# Designing a nanobody against a Rhodobacterales PIN domain protein

A glutamate carries its negative charge beside a largely hydrophobic helical surface on our target, a PIN domain-containing protein from Rhodobacterales. The binder is a nanobody that meets this surface and nearby loops with its three binding loops, CDR1 to CDR3.

Target sequence: MKAVLDACVLYPTVLREILQGAAAAGLYDPVFSERILREWVLATAKLGADAPATAVGEAATLRAAFPRALTRERPEIEARLLLPDPNDVHVLATAIASGADAIVTFNAQDFPGHVLAAEGIARKPEILFRPPDEGL

Starting nanobody: QVQLQESGGGLVQAGGSLRLSCAASGSDFTILAMGWYRQAPGKQRELVAHSIINMRNIYADSVKGRFTISRDNAKNTVYLQMNSLKPEDTAVYYCNAFVLIPRVGFFEYWGQGTQVTVSS

Computed backbone of the complex, before any changes:
């Protein structure tokens, strides 16, 4: 299975390391772009002034571990796509360009199933992780 | 479907030890990670320890050197050995697991929690 990693699943350290460990075990093939990594790094700014510098190092580690996962940004694919949030278009374009089977994200609403079907994606990569519905 | 069952919680005196267990059950899944979070009254749930496939174990700074996480892959079970317990370790401890269900995807599961109370 080839899967694009959205920035929101790279942001939490535990989840990122799970996704790295699974890829290192050969259980799936990760895909990301420089823009995905940049969005992750920038999102850490709300944790404190030094957090983005730490995330830059963590992104460098991720690139070094999975050099074939890095996929070129495709503005020509982005230009023909329409999503509810135009800031998510580059993630879908990365999935199309790489022939990914799925997008790993917390938010199915960012990637509506009818939009993915219109783009001819063979799988519905809307959510691979679901928040647990835990009643305590 | 995967279910998590915790055991091993209870009341213990400060300086004592407890061992928590969490068993994952179900059909046709691969465990990617298993670990423990805790939540004390009036506080947010926080990471305690996580055992991740092909990665080093992760520990919260507050438990390093005192707590040890381990896995028995044959039993799909994770253990938390808690030594040198302090009253500050009092919380509900929740098992957490990330699994791969082949051809379906990646999923996160939580246990119901087990109370750990450390008296001074």
């Amino acid at each position: 299975m080839k899967a694009v990693l959205d920035a929101c699943v790279l942001y939490p350290t535990v989840l990122r390391e799970i996704l790295q460990g699974a890829a290192a075990a050969g259980l799936y093939d990760p895909v990301f772009s420089e823009r995905i990594l940049r969005e992750w790094v920038l999102a850490t700014a709300k944790l404190g002034a030094d957090a983005p510098a730490t995330a830059v190092g963590e992104a460098a580690t991720l690139r070094a571990a999975f050099p074939r996962a890095l996929t070129r940004e495709r503005p020509e694919i982005e230009a023909r796509l329409l999503l509810p949030d135009p800031n998510d278009v580059h993630v879908l374009a990365t999935a199309i360009a790489s022939g990914a089977d799925a997008i790993v994200t917390f938010n199915a609403q960012d990637f509506p199933g009818h939009v993915l079907a219109a783009e001819g994606i063979a799988r519905k990569p809307e959510i691979l992780f679901r928040p647990p519905d835990e009643g305590l | 479907q995967v279910q998590l069952q915790e055991s091993g919680g209870g009341l213990v005196q400060a300086g004592g030890s407890l061992r928590l267990s969490c068993a994952a059950s179900g059909s046709d899944f691969t465990i990617l990670a298993m670990g423990w979070y805790r939540q004390a009254p009036g506080k947010q749930r926080e990471l305690v320890a996580h055992s991740i496939i092909n990665m080093r174990n992760i520990y919260a700074d507050s438990v390093k050197g005192r707590f040890t996480i381990s896995r028995d892959n044959a039993k799909n079970t994770v253990y938390l050995q808690m030594n040198s317990l302090k009253p500050e370790d009092t919380a509900v401890y929740y098992c957490n697991a990330f699994v791969l269900i082949p051809r379906v995807g990646f999923f996160e599961y939580w246990g119901q929690g087990t109370q750990v109370t450390v008296s001074s």

All structures and outcomes here are computed, and none is a laboratory measurement. Numbering runs sequentially along each chain, not by an antibody scheme. Mutated residues are the nanobody's, and the residues they touch are the target's. Each variant is built on and compared with the working design, the best so far.

## I53T+L100V

Ile53 in CDR2 packs against Gly21 and Ala25, while Leu100 in CDR3 grazes Leu27. What happens when both shrink?

Prediction: The pair is predicted to impair binding. Thr53 only brushes Gly21, Val100 grazes Met1, and the nanobody's Phe98 loses Phe129. Reduced hydrophobic contact is a plausible cause.

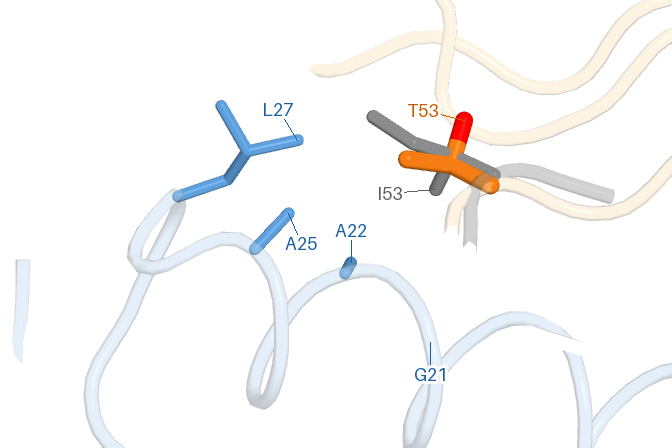
I53T near target Gly21, Ala22, Ala25 and Leu27, with the old side chain gray, the new one orange and target residues blue. Throughout, dashed lines are the polar contacts of just the one model drawn; only those that persist from model to model count as bonds in the text.

## I53L+G105D

Ile53 lies on Gly21 and Ala25, and Gly105 in CDR3 hardly reaches Leu128. How do leucine and aspartate compare?

Prediction: They are predicted to be tolerated, with no clear gain, and are not kept. Leu53 touches the target lightly and Asp105 finds no steady partner. The nanobody's Asn54 loses Ala25, but its Leu100 and Val104 gain packing on Leu27 and Met1, perhaps compensating.

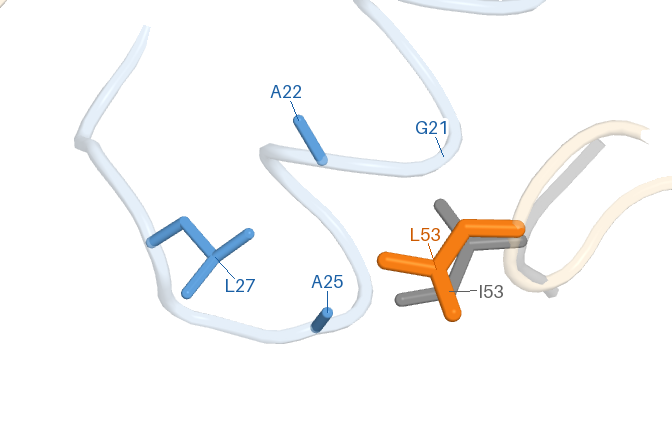
I53L beside target Gly21, Ala22, Ala25 and Leu27.

## A33V+F98Y+F106Y

Ala33 in CDR1 touches Ile18, and Phe98 contacts Leu15, Ile18 and Phe129. Phe106 packs on Met1, Leu128 and Phe129, with a backbone hydrogen bond to Leu128. What does slightly enlarging all three do?

Prediction: This is predicted to be severely damaging, and no reliable pose emerges. Valine may crowd Ile18, or the tyrosine hydroxyls may be buried without partners.

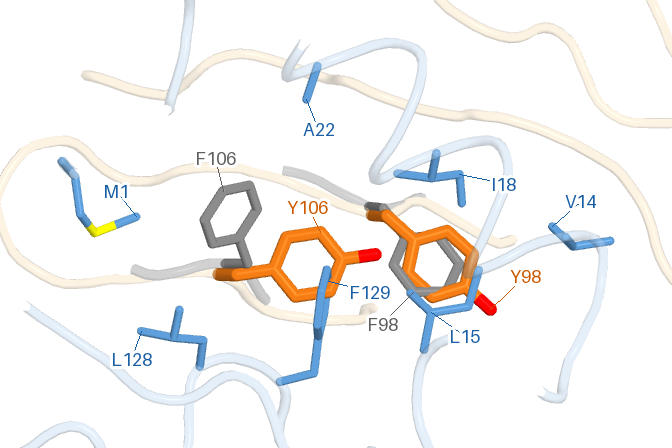
F98Y and F106Y laid onto the earlier pose, near target Leu15, Ile18, Leu128 and Phe129.

## L32R+H50Y+F106Y+E108Y

Leu32 covers Ile18 and Ala22, His50 meets Val14, Phe106 lies against Met1, Leu128 and Phe129, and Glu108 touches Pro132. How do an arginine and three tyrosines fare?

Prediction: They are predicted to impair binding greatly, leaving the nanobody's placement uncertain. Charge against Ile18 could be costly, though any of the four may contribute.

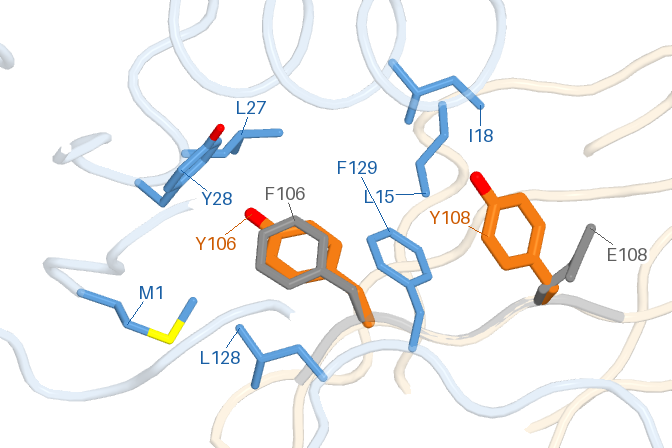
F106Y and E108Y laid onto the earlier pose, with target Met1, Leu128 and Phe129 among the residues shown.

## N54L+G105L

Asn54 rests on Gly21 and Ala25, and Gly105 has only a faint contact with Leu128. What does leucine do at both positions?

Prediction: The pair is predicted to improve binding and enters the working design. In a shifted pose, Leu54 packs on Ala24 and Ala25, Leu105 on Met1 and Leu128, and the nanobody's Leu100 on Leu27. Both new leucines probably help by shielding nonpolar surface from water, although their contributions cannot be separated.

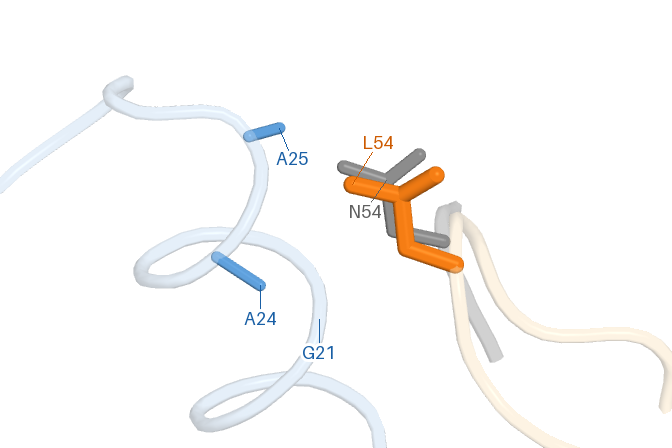
N54L beside target Gly21, Ala24 and Ala25.

## I52R+F107P

Ile52 packs on Glu17 and Ile18, and Phe107 on Pro132. What follows from arginine and proline here?

Prediction: The change is predicted to be highly damaging, with no dependable pose. Despite the nearby glutamate, arginine may fit poorly against Ile18, and proline may distort CDR3.

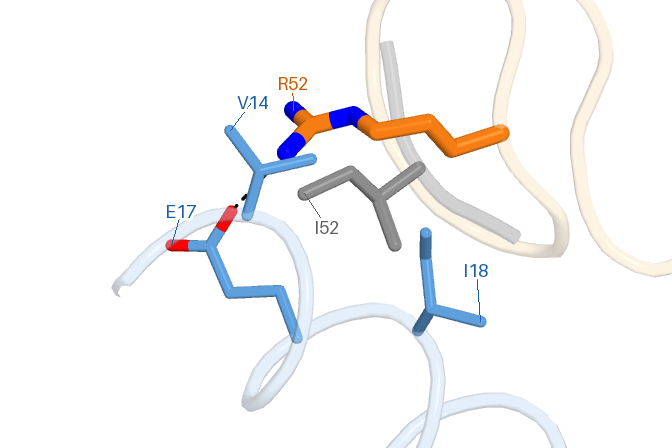
I52R near target Val14, Glu17 and Ile18.

## H50P+I53Y+F107L

His50 contacts Val14, Ile53 sits over Gly21 and Ala25, and Phe107 meets Pro132. How does the interface respond to these replacements?

Prediction: They are predicted to impair binding severely, and the complex cannot be placed with confidence. Proline could disrupt the strand leading into CDR2, or tyrosine could be too bulky against the helix.

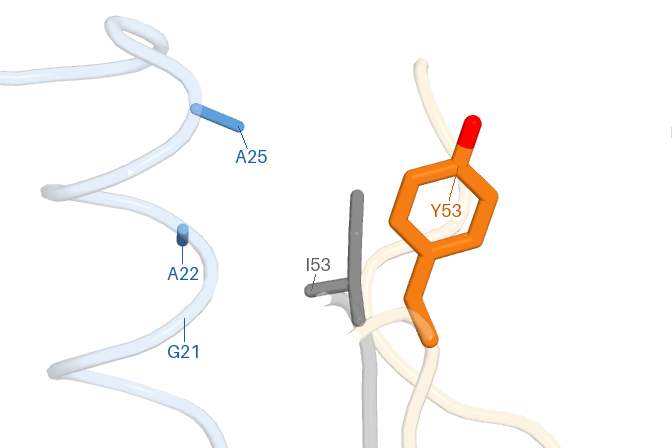
I53Y near target Gly21, Ala22 and Ala25.

## F106R+Y109K

In the working design, Phe106 packs on Leu19, Tyr28 and Phe129, while Tyr109 skims Asp133. What if both become positively charged?

Prediction: This is predicted to be damaging. Arg106 keeps only Phe129, and Lys109 has no stable contact. Losing an aromatic ring among hydrophobic neighbors is the likelier cause, since Tyr109 touched so little.

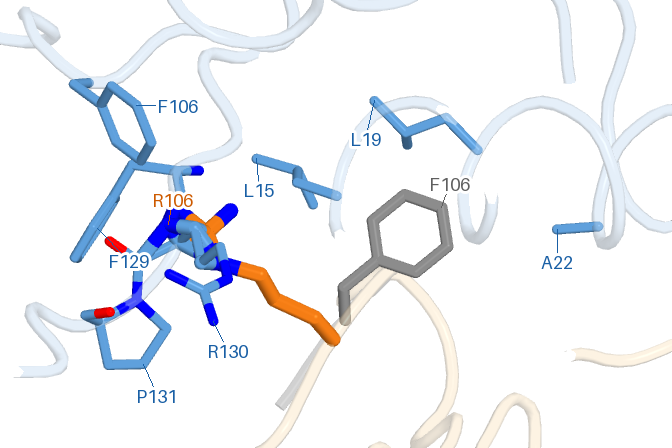
F106R among target residues including Leu15, Leu19, Phe129 and Arg130.

## A33H+L54I+F106P+F107Y

Ala33 touches Ile18, Leu54 covers Ala24 and Ala25, Phe106 contacts Leu19, Tyr28 and Phe129, and Phe107 meets Pro132. What results from changing all three loops?

Prediction: The variant is predicted to impair binding heavily and yields no trustworthy pose. Histidine may not fit alanine's space, while proline removes an aromatic ring and constrains the backbone.

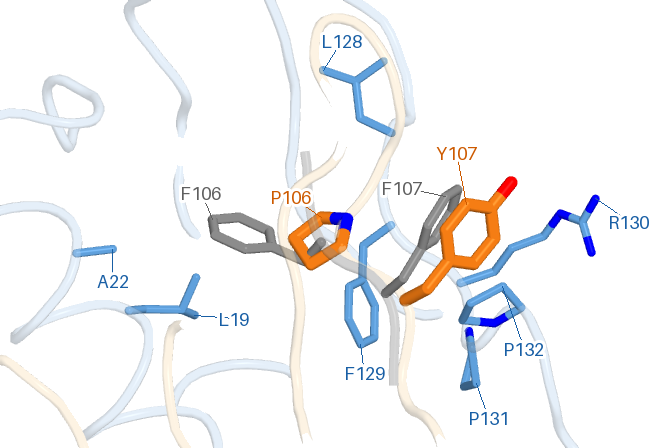
F106P and F107Y laid onto the earlier pose, near target Leu19, Phe129 and Pro132.

## I53L+M55R+I101R

Ile53 lies on Gly21 and Ala25, Met55 runs along Glu17, Gln20 and Gly21, and Ile101 has no steady partner. What do a leucine and two arginines bring?

Prediction: They are predicted to be advantageous, and all three are carried forward. Arg55 keeps methionine's contacts and adds a salt bridge to Glu17, Leu53 packs on Ala25, and Arg101 remains unengaged. As the pose shifts, the nanobody's Val104 replaces Leu105 against Met1. The salt bridge is the likeliest benefit, since arginine offers both a long chain for packing and a complementary charge.

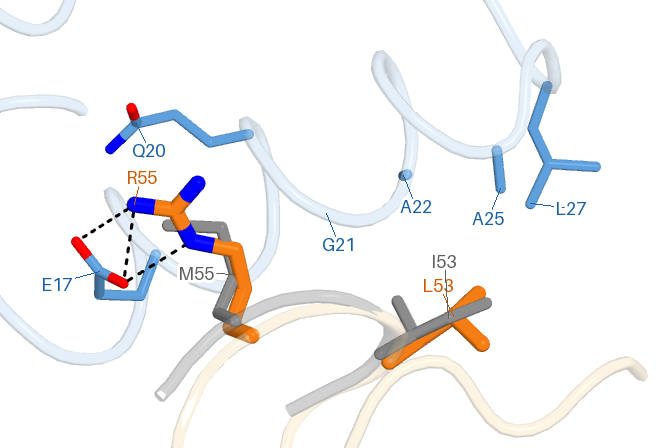
M55R and I53L beside target Glu17, Gln20, Gly21 and Ala25.

## H50N+L100F+R103G+F107G

His50 packs on Val14 and Leu100 on Leu27, whereas Arg103 and Phe107 just graze Met1 and Arg130, respectively. What comes of enlarging one side chain and trimming three?

Prediction: The combination is predicted to improve binding and becomes the working design. Phe100 stays on Leu27, Asn50 only brushes Val14, and neither glycine makes steady contact. The pose moves, the nanobody's Leu105 takes Met1 back from its Val104, and its Glu108 forms a salt bridge with Arg130. The glycines may let CDR3 settle more favorably.

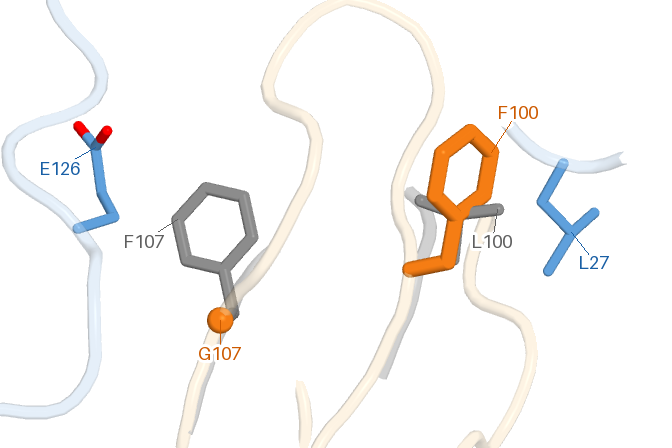
L100F and F107G near target Leu27 and Glu126, with the old binder laid onto the new pose.

## I52M+L54Y+G103A+F106Y

Ile52 contacts Glu17 and Ile18, Leu54 covers Ala24 and Ala25, and Gly103 has no steady contact. Phe106 now nestles among the target's Leu19, Tyr28, Val104 and Ile127. How do these four mutations fare?

Prediction: They are predicted to be very damaging. In an altered pose, Met52 trades Ile18 for Val14, Tyr54 trades Ala24 for Gly21, Ala103 skims Lys124 and Glu126, and Tyr106 packs on Leu15 and Leu19. The nanobody's Leu32 and Ile58 also lose contacts, suggesting a broadly poorer fit.

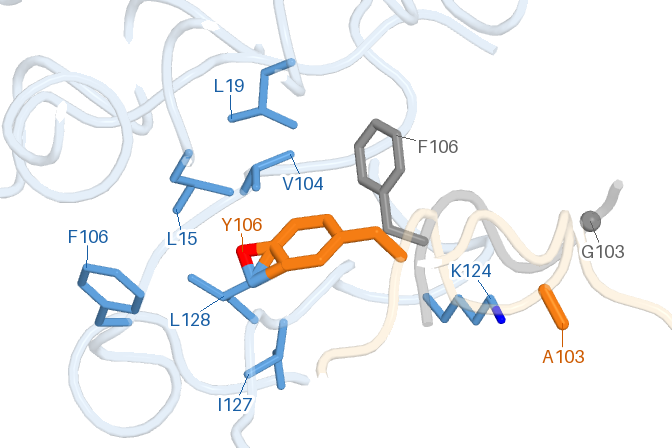
F106Y and G103A with target Leu15, Leu19, Val104, Lys124 and Ile127.

## L32N+I52L+R55Q+N96D

Leu32 covers Ile18 and Ala22, Ile52 contacts Glu17 and Ile18, Arg55 pairs with Glu17, and Asn96 has no steady partner. What does this set do?

Prediction: It is predicted to impair binding sharply. Leu52 keeps isoleucine's contacts, but Asn32 hardly touches the helix, and neither Gln55 nor Asp96 engages. The nanobody shifts, its Arg56 takes over Glu17, and its Leu54 loses Ala25. Weaker packing along the helix probably outweighs the substitute salt bridge.

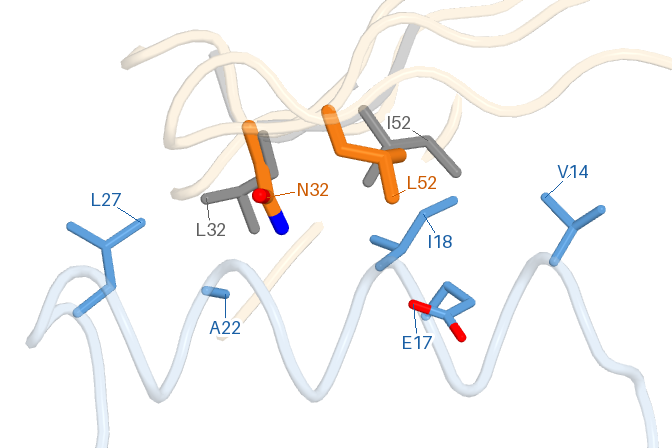
I52L and L32N near target Val14, Glu17, Ile18 and Ala22.

## L32N+L105M+F106Y

Leu32 rests on Ile18 and Ala22, Leu105 on Met1, and Phe106 in the pocket around Leu19 and Tyr28. What happens with asparagine, methionine and tyrosine?

Prediction: This variant is predicted to be strongly damaging. In the new pose, Asn32 hydrogen-bonds to the backbone of Ile18 and Ala22, and Met105 reaches Met1, Tyr28 and the target's Val104. However, Tyr106 packs only on Phe129, and the salt bridge to Arg130 disappears. The new contacts apparently cannot repay those losses.

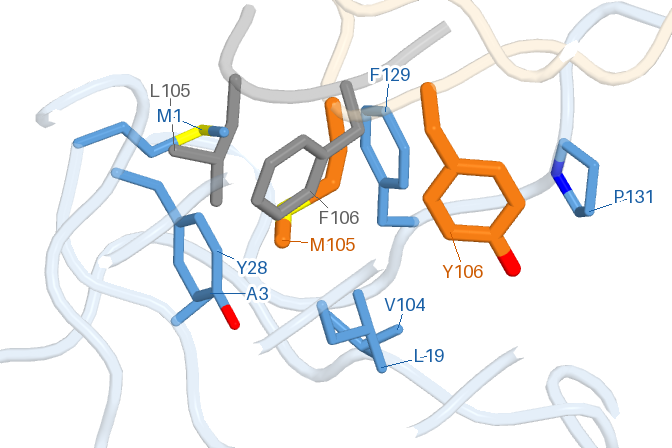
F106Y and L105M among target Met1, Leu19, Tyr28, Val104 and Phe129.

## R55W+E108D

Arg55 forms a salt bridge with Glu17, and Glu108 forms one with Arg130. How do tryptophan and aspartate compare?

Prediction: They are predicted to impair binding greatly. Trp55 keeps the packing and hydrogen-bonds to Glu17, while Asp108 bonds to the backbone of Leu128 instead of pairing with Arg130. The pose shifts, bringing the nanobody's Arg56 to Glu17 and its Leu54 off both alanines. Losing the original charge pairs and that packing probably explains the result.

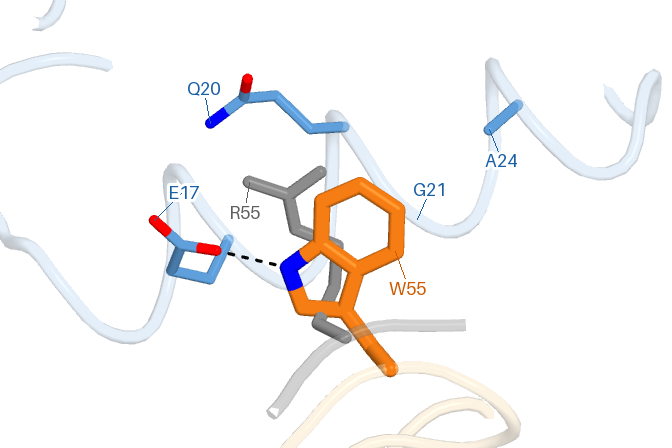
R55W beside target Glu17, Gln20, Gly21 and Ala24.

## The final design

The best design carries H50N+I53L+N54L+M55R+L100F+I101R+R103G+G105L+F107G. Its interface is confidently modelled, and it is predicted to bind far better than the starting nanobody.

Final nanobody: QVQLQESGGGLVQAGGSLRLSCAASGSDFTILAMGWYRQAPGKQRELVANSILLRRNIYADSVKGRFTISRDNAKNTVYLQMNSLKPEDTAVYYCNAFVFRPGVLFGEYWGQGTQVTVSS

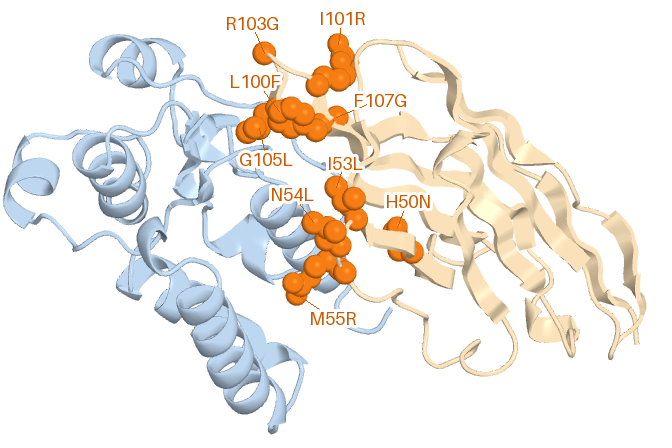
The whole final complex, with the target pale blue, the nanobody pale orange and side chains that differ from the start as orange spheres.

## What this target wants

The predictions favor a hydrophobic center. The nanobody's Leu32, Ala33, Ile52 and Phe98 gather around the target's Ile18, while its Phe106 sits among the target's Leu19, Tyr28, Val104 and Ile127. Around these, nonpolar side chains extend the contact: Leu54 on target Ala24 and Ala25, Phe100 on target Leu27, and Leu105 on target Met1.

They also favor two long, charged side chains, Arg55 facing the target's Glu17 and Glu108 facing its Arg130. Nanobody positions 103 and 107 can do without side chains.

Changes to avoid include polar residues at nanobody position 32, larger ones at 33, and replacements for its Ile52 or Phe106, even tyrosine at 106. Every variant with such a change is predicted to impair binding. Because mutations always came in groups, these preferences are inferences rather than isolated effects.